# Tuning a nanobody against a Bacteroidota RNA-binding protein

Target, an RNA-binding protein from Bacteroidota (possibly one domain of it): MNNLELKNLVNTFLKENKLEKGLLNIEVKKAWFELMNNGVANYTTDVSLRKKTLYIKLSSPALKEELSYGKEKLIKLINERLKENVVEKIILN

Starting nanobody, numbered sequentially along the chain: QLQLVESGGGLVQAGGSMRLSCAASRNIFLFEMGWHRQAPGKQRELVAKIIFGKTDYADSVKGRFTISRDNTKNTVYLQMNSLKVEDTAVYYCAARSFSTDDLYWGQGTQVTVSS

Here is the predicted structure of the unmutated complex.
């Protein structure tokens, strides 16, 4: 394997890892909105996953407070739907 | 803090259908809602539960009963089809708070299935 072939292999690996992270972010967003009822979904303004931390923006301070007491249950429900331990922590903003 | 009132029970012939309703005193979208039943001389058993979009059923009622909720009306329903005499019981609405695990019960509604 010459230096150009190695560089191409490394670049392909990096792109595949970036694509995998992008696809997972899409799946996590989909899982959130499909799991949540309208009472939560209508107030959700952003959903993103960075590493294993799920960031949820909510436009309702009351909803944010109530959900903050059940973060571990949310993690369990989301991971069960994804069939994989994708989320370890939730931040509600 | 949360009050639950069941309605819709009564007498029905085997093979028939009935819908139970549970009205909550506040919004229920952050509660696990459920239906339990207690036949004479038996312990209360879970029939169905719903949390967000996830439903679970006892094996004895799968395919015959459907739990649903209408968050705009703060109401949970149990649609019971193909009723059997064995379904005769007092049916209770239950709510478990998502955040505190506090458990709330309704007063119950009698369902009697005659042959």
């Amino acid at each position: 394997m010459n230096n150009l072939e190695l560089k191409n292999l490394v670049n392909t690996f990096l792109k595949e890892n970036k694509l995998e992270k992008g696809l997972l972010n899409i799946e996590v967003k989909k899982a959130w909105f499909e799991l949540m009822n309208n009472g939560v979904a209508n107030y959700t303004t952003d959903v993103s996953l960075r590493k294993k931390t799920l960031y949820i923006k909510l436009s309702s301070p009351a909803l944010k407070e109530e959900l903050s007491y059940g973060k571990e249950k949310l993690i369990k429900l989301i991971n069960e739907r994804l069939k994989e331990n994708v989320v370890e922590k939730i931040i509600l903003n | 803090q949360l009050q639950l009132v069941e309605s819709g029970g009564g007498l029905v012939q085997a093979g028939g259908s009935m819908r139970l309703s549970c009205a909550a005193s506040r919004n229920i979208f952050l509660f696990e809602m459920g239906w339990h039943r207690q036949a004479p001389g038996k312990q209360r058993e879970l029939v169905a539960k719903i949390i967000f979009g996830k439903t679970d059923y006892a094996d004895s009622v799968k395919g015959r009963f459907t739990i649903s909720r209408d968050n705009t009306k703060n109401t949970v329903y149990l649609q019971m089809n193909s009723l059997k005499v064995e379904d005769t019981a007092v049916y209770y609405c239950a709510a478990r708070s998502f955040s505190t695990d506090d458990l709330y019960w309704g007063q119950g509604t009698q369902v009697t299935v005659s042959s």

All structures and binding outcomes here are computed, and none is measured.

## 1. F52→T

Against the starting design, our first baseline, the F52→T mutant is predicted to bind more weakly. In the nanobody's CDR2, F52 rests against target residues L35, M36, L74 and L77. With threonine there, the complex cannot be modelled with confidence. The short, partly polar side chain probably leaves much of this hydrophobic patch uncovered.

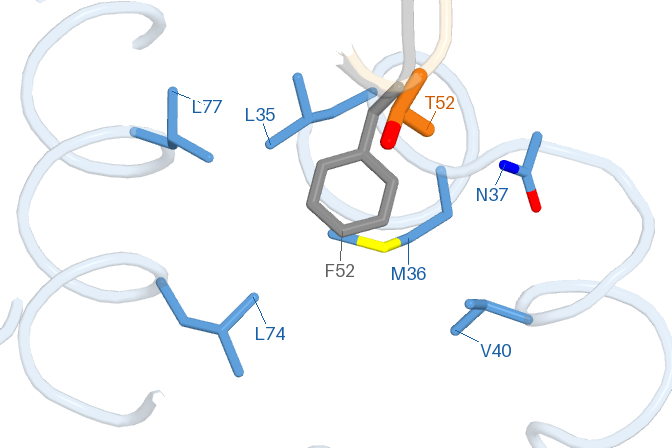
F52→T laid onto the baseline pose, with the old side chain in gray, the new one in orange and target residues, including L35, M36, L74 and L77, in blue. Each close-up shows one of several predicted models, with close polar atoms joined by dashes; only those that persist from model to model count as bonds in the text.

## 2. L30→F and D101→S

For L30→F with D101→S, the predicted outcome is a loss of affinity. In the baseline, L30 of CDR1 touches the target's L63, E66 and L67, while D101 of CDR3 forms a salt bridge with its K73. The mutant has no reliable pose. Added bulk, lost charge or both could be responsible.

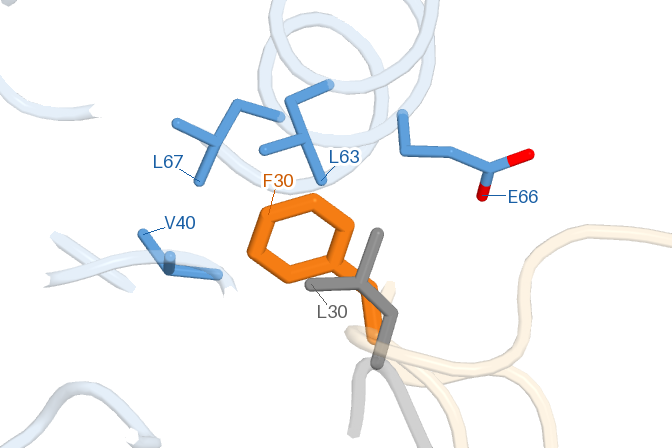
L30→F beside target residues V40, L63, E66 and L67.

## 3. L30→Q

The affinity of the L30→Q mutant is estimated to be lower than the baseline's. Glutamine brings a flexible, polar side chain to where leucine meets target L63 and L67. Its placement is uncertain, but an amide may be costly to bury beside those leucines.

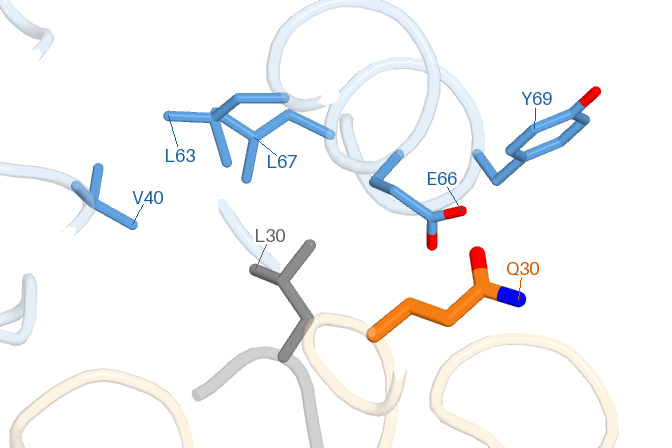
L30→Q with target residues L63, E66, L67 and Y69.

## 4. F52→R

If F52→R goes ahead, the baseline is expected to remain the better binder. Arginine offers the size that threonine lacks, yet no dependable binding geometry emerges. Its charge likely suits the target's leucines and M36 less well than the nonpolar ring does.

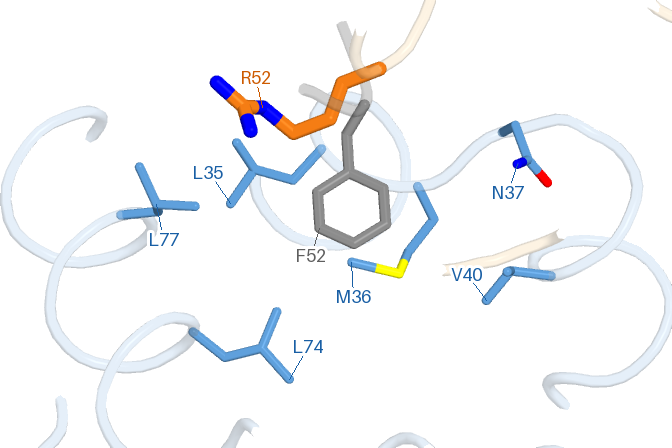
F52→R among target residues L35, M36, L74 and L77.

## 5. S97→D

Set against the baseline, the S97→D mutant is modelled as the weaker binder. S97 in CDR3 only grazes target K73, and the mutant cannot be placed reliably, so the contacts do not explain the loss. Repulsion from the target's nearby E66 is one possibility.

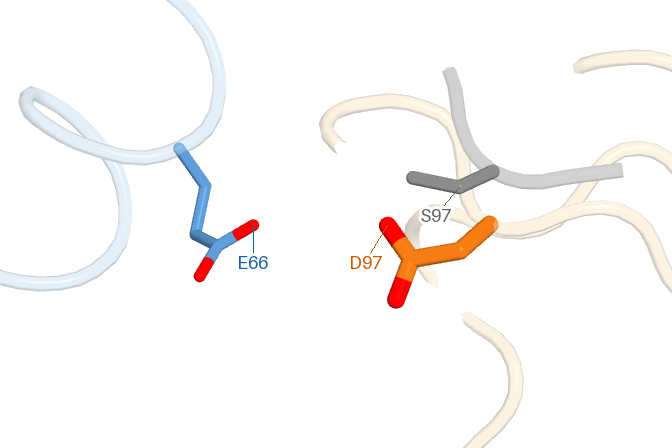
S97→D near target residue E66.

## 6. F98→D

For F98→D, the prediction is reduced affinity. F98 in CDR3 lies against target L67, G70, K73 and L74, and its backbone hydrogen-bonds to K73. Aspartate might seem a partner for that lysine, but it yields no convincing complex. The site probably calls for a broad nonpolar surface.

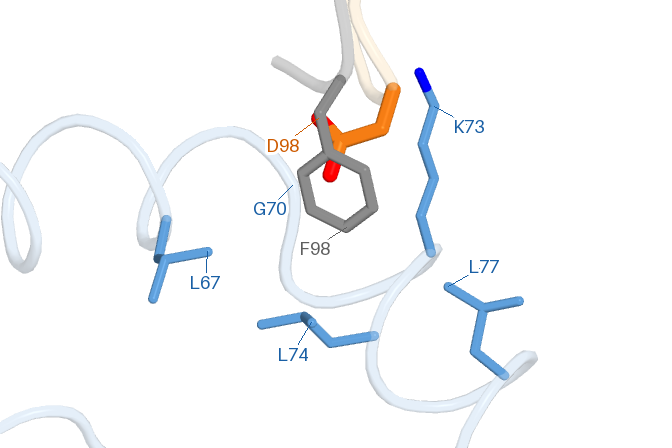
F98→D laid onto the baseline pose, with target residues L67, G70, K73 and L74.

## 7. F52→M and D101→R

With F52→M and D101→R together, estimated affinity falls below the baseline's, and the pose is unresolved. Methionine stays hydrophobic but gives up the ring against the target's leucines. Arginine replaces the salt bridge partner of target K73 with a like charge. Either mutation could account for the drop.

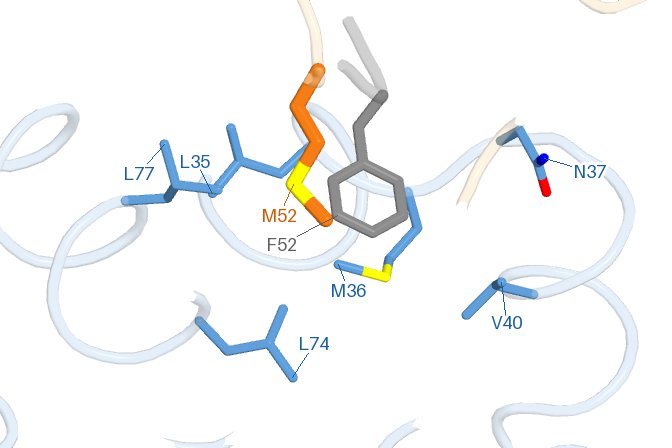
F52→M with target residues L35, M36, L74 and L77.

## 8. L30→T and D101→E

Once L30→T and D101→E go in, the baseline is predicted to be outperformed by a wide margin. T30 keeps leucine's contact with target E66 but leaves L63 and L67, and the longer E101 preserves the salt bridge to target K73.

Elsewhere in the nanobody, F52 now reaches target V40, and S99 hydrogen-bonds to target E66 through both backbone and side chain. The loops may be settling more closely onto the target, though this mutant alone cannot say which mutation is responsible. Both carry forward into the new baseline.

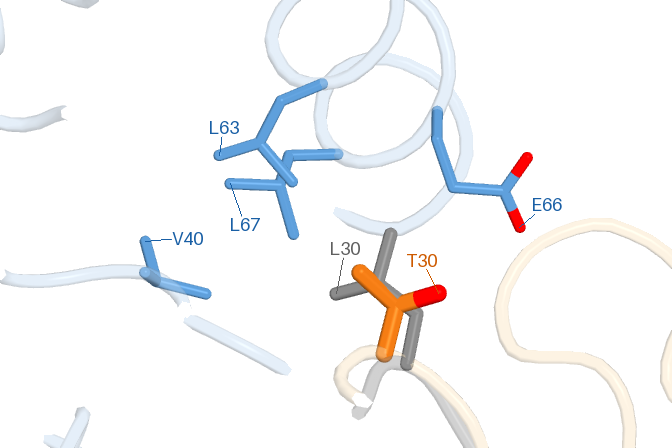
L30→T beside target residues V40, L63, E66 and L67.

## 9. T30→L

Compared with the new baseline, the T30→L mutant is predicted to bind far more weakly. Restoring leucine beside target E66 leaves no trustworthy pose. Because the nanobody still carries E101, this reversal isolates position 30 and shows that threonine matters in this background. Leucine may be too bulky to let the neighboring loops seat well.

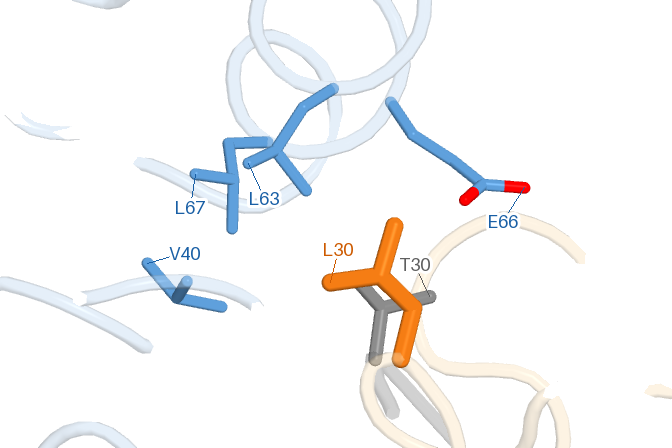
T30→L with target residues V40, L63, E66 and L67.

## 10. S99→A

For S99→A, the predicted outcome is essentially unchanged affinity. Alanine keeps this CDR3 position against target Y69 but loses the hydrogen bonds to target E66. That glutamate finds other nanobody partners: R26 forms a salt bridge, and T30 trades packing for a hydrogen bond. The exchange plausibly offsets the loss. The baseline keeps S99.

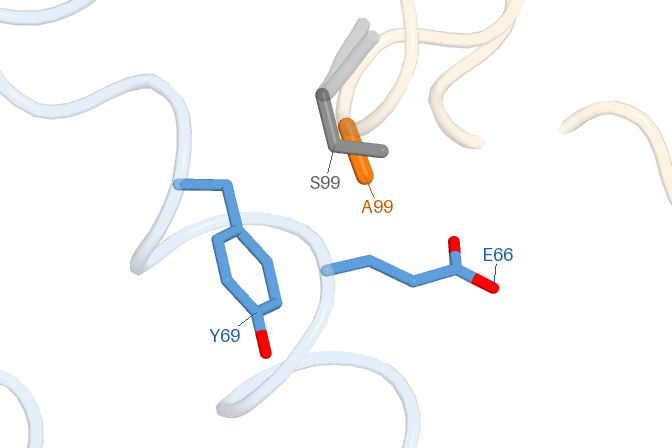
S99→A next to target residues E66 and Y69.

## 11. F29→N

The F29→N mutant's affinity is estimated to be higher than the baseline's. Either residue at this CDR1 position rests on target G39, but N29 also makes a backbone hydrogen bond to target N37, present in the starting design and absent from the baseline. The smaller, polar residue may help the loop line up for that bond. N29 carries forward.

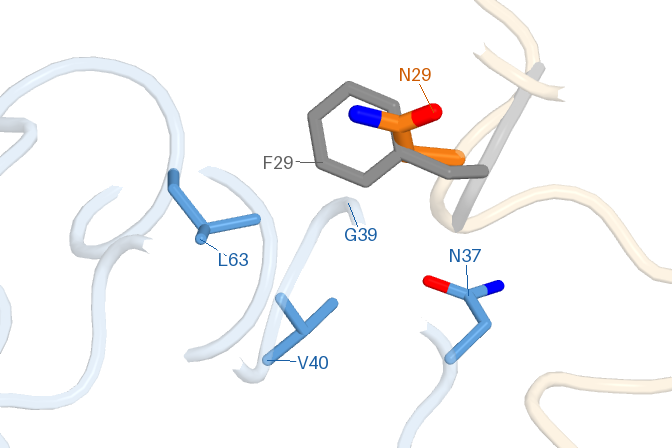
F29→N with target residues N37, G39, V40 and L63.

## 12. T30→F

If T30→F is made, the baseline is expected to be much the better binder. A large ring replaces the compact threonine against target E66, and the nanobody finds no well-defined position. As with leucine, crowding is a reasonable explanation.

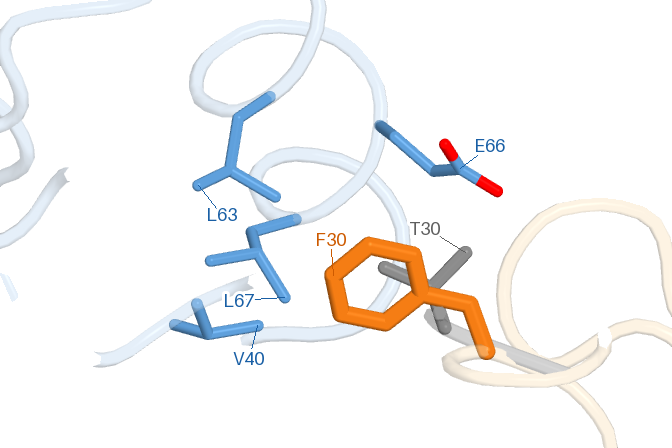
T30→F beside target residues V40, L63, E66 and L67.

## 13. F52→G and F98→M

Next to the baseline, the mutant combining F52→G and F98→M is computed to bind far more weakly. The two baseline rings share target L67 and L74, with F52 extending to target M36, V40 and L77. Glycine removes one side chain, methionine makes the other flexible, and no credible pose remains. The hydrophobic core is probably disrupted, although each mutation's share is unknown.

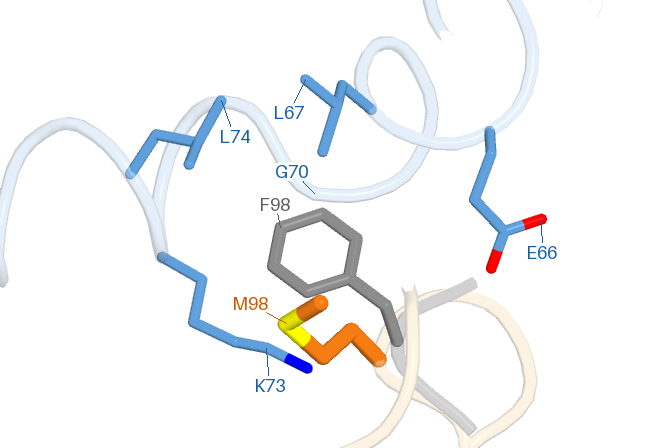
F98→M laid onto the baseline pose, with target residues E66, L67, G70, K73 and L74.

## 14. T30→N

For T30→N, the prediction is a large loss of affinity. Asparagine is polar and close to threonine in size, yet the model cannot place it reliably beside target E66. Small size and polarity therefore seem insufficient. Threonine's branched shape, pairing a methyl with a hydroxyl, may be what fits.

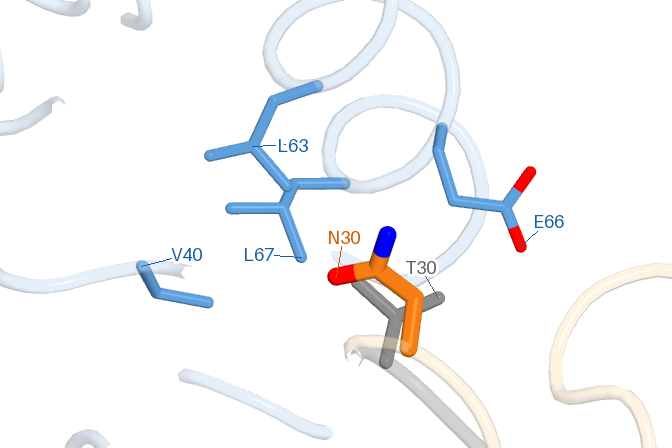
T30→N laid onto the baseline pose, with target residues V40, L63, E66 and L67.

## 15. G53→S

The estimated affinity of the G53→S mutant exceeds the baseline's. G53 in CDR2 makes a backbone-to-backbone hydrogen bond with target L35. Serine retains it, bonds to the same residue's backbone through its hydroxyl, and packs against that leucine too. These additions likely secure the loop beside the nanobody's F52. S53 joins the baseline.

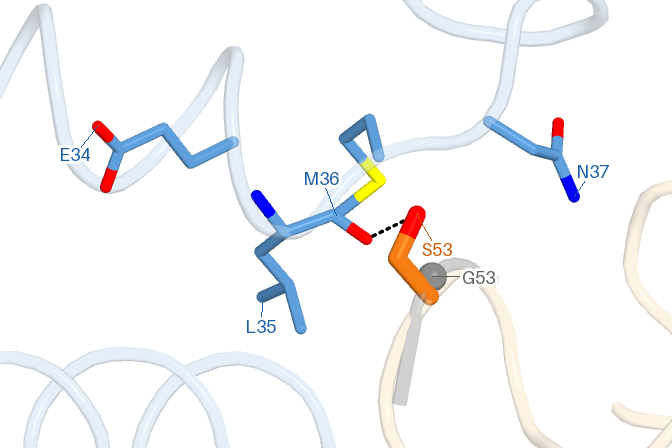
G53→S with target residues E34, L35, M36 and N37.

## 16. I51→V

With I51→V in place, the baseline is predicted to stay ahead as a binder. Both side chains touch target L77 from CDR2, so the contacts alone do not explain the difference. Valine is one carbon smaller and may fill the space less completely.

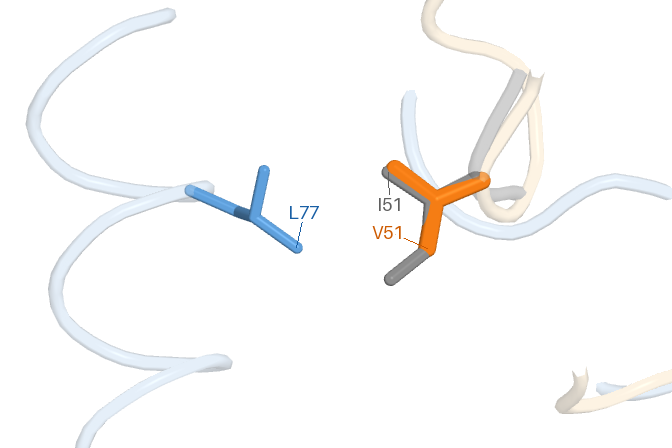
I51→V against target residue L77.

## 17. K54→E and E101→D

Relative to the baseline, the mutant carrying K54→E and E101→D is predicted to bind more weakly. In CDR2, E54 swaps lysine's salt bridge with target E80 for one with target R81, and also touches target L35 and L77. The shorter D101 still pairs with target K73. Nothing in these contacts clearly explains the loss, and the two effects cannot be separated. Neither mutation is kept.

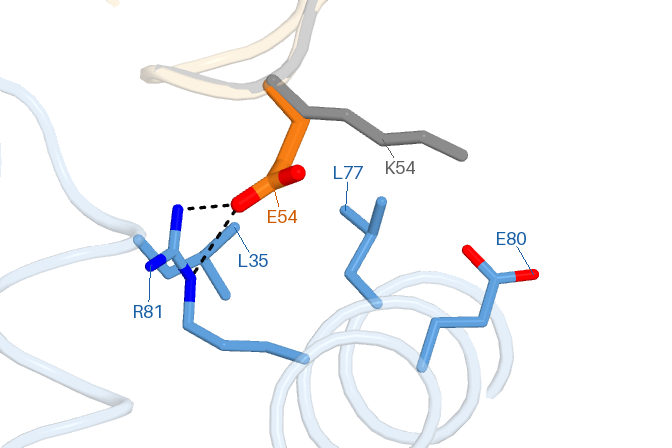
K54→E with target residues L35, L77, E80 and R81.

## The resulting design

The best-ranked design carries F29→N, L30→T, G53→S and D101→E. It is predicted to bind far better than the starting nanobody, and its interface is modelled with moderate confidence.

Its sequence: QLQLVESGGGLVQAGGSMRLSCAASRNINTFEMGWHRQAPGKQRELVAKIIFSKTDYADSVKGRFTISRDNTKNTVYLQMNSLKVEDTAVYYCAARSFSTEDLYWGQGTQVTVSS

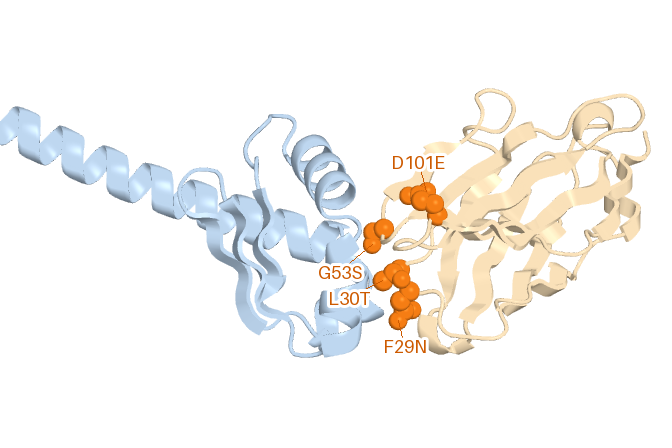
The whole complex, with the target in pale blue, the nanobody in pale orange and the side chains that differ from the start as orange spheres.

## What this target wants from a binder

The predictions favor phenylalanines at nanobody positions 52 and 98, covering the target's hydrophobic surface around L35, M36, L67, L74 and L77. Beside them, isoleucine is preferred to valine at 51.

Around that core, they favor compact polar residues: threonine at 30 against target E66, asparagine at 29 by target N37 and G39, and serine at 53 bonding to the backbone of target L35. Position 99 accepts serine or alanine. The favored design also pairs K54 with target E80 and E101 with target K73, although neither nanobody position is mutated on its own.

The predictions argue against polar or charged replacements for the two rings, aspartate at 97, and leucine, phenylalanine, glutamine or asparagine at 30. As leucine at 30 illustrates, a side chain that touches more of the target need not improve predicted affinity, so judge each mutation by how the whole interface responds.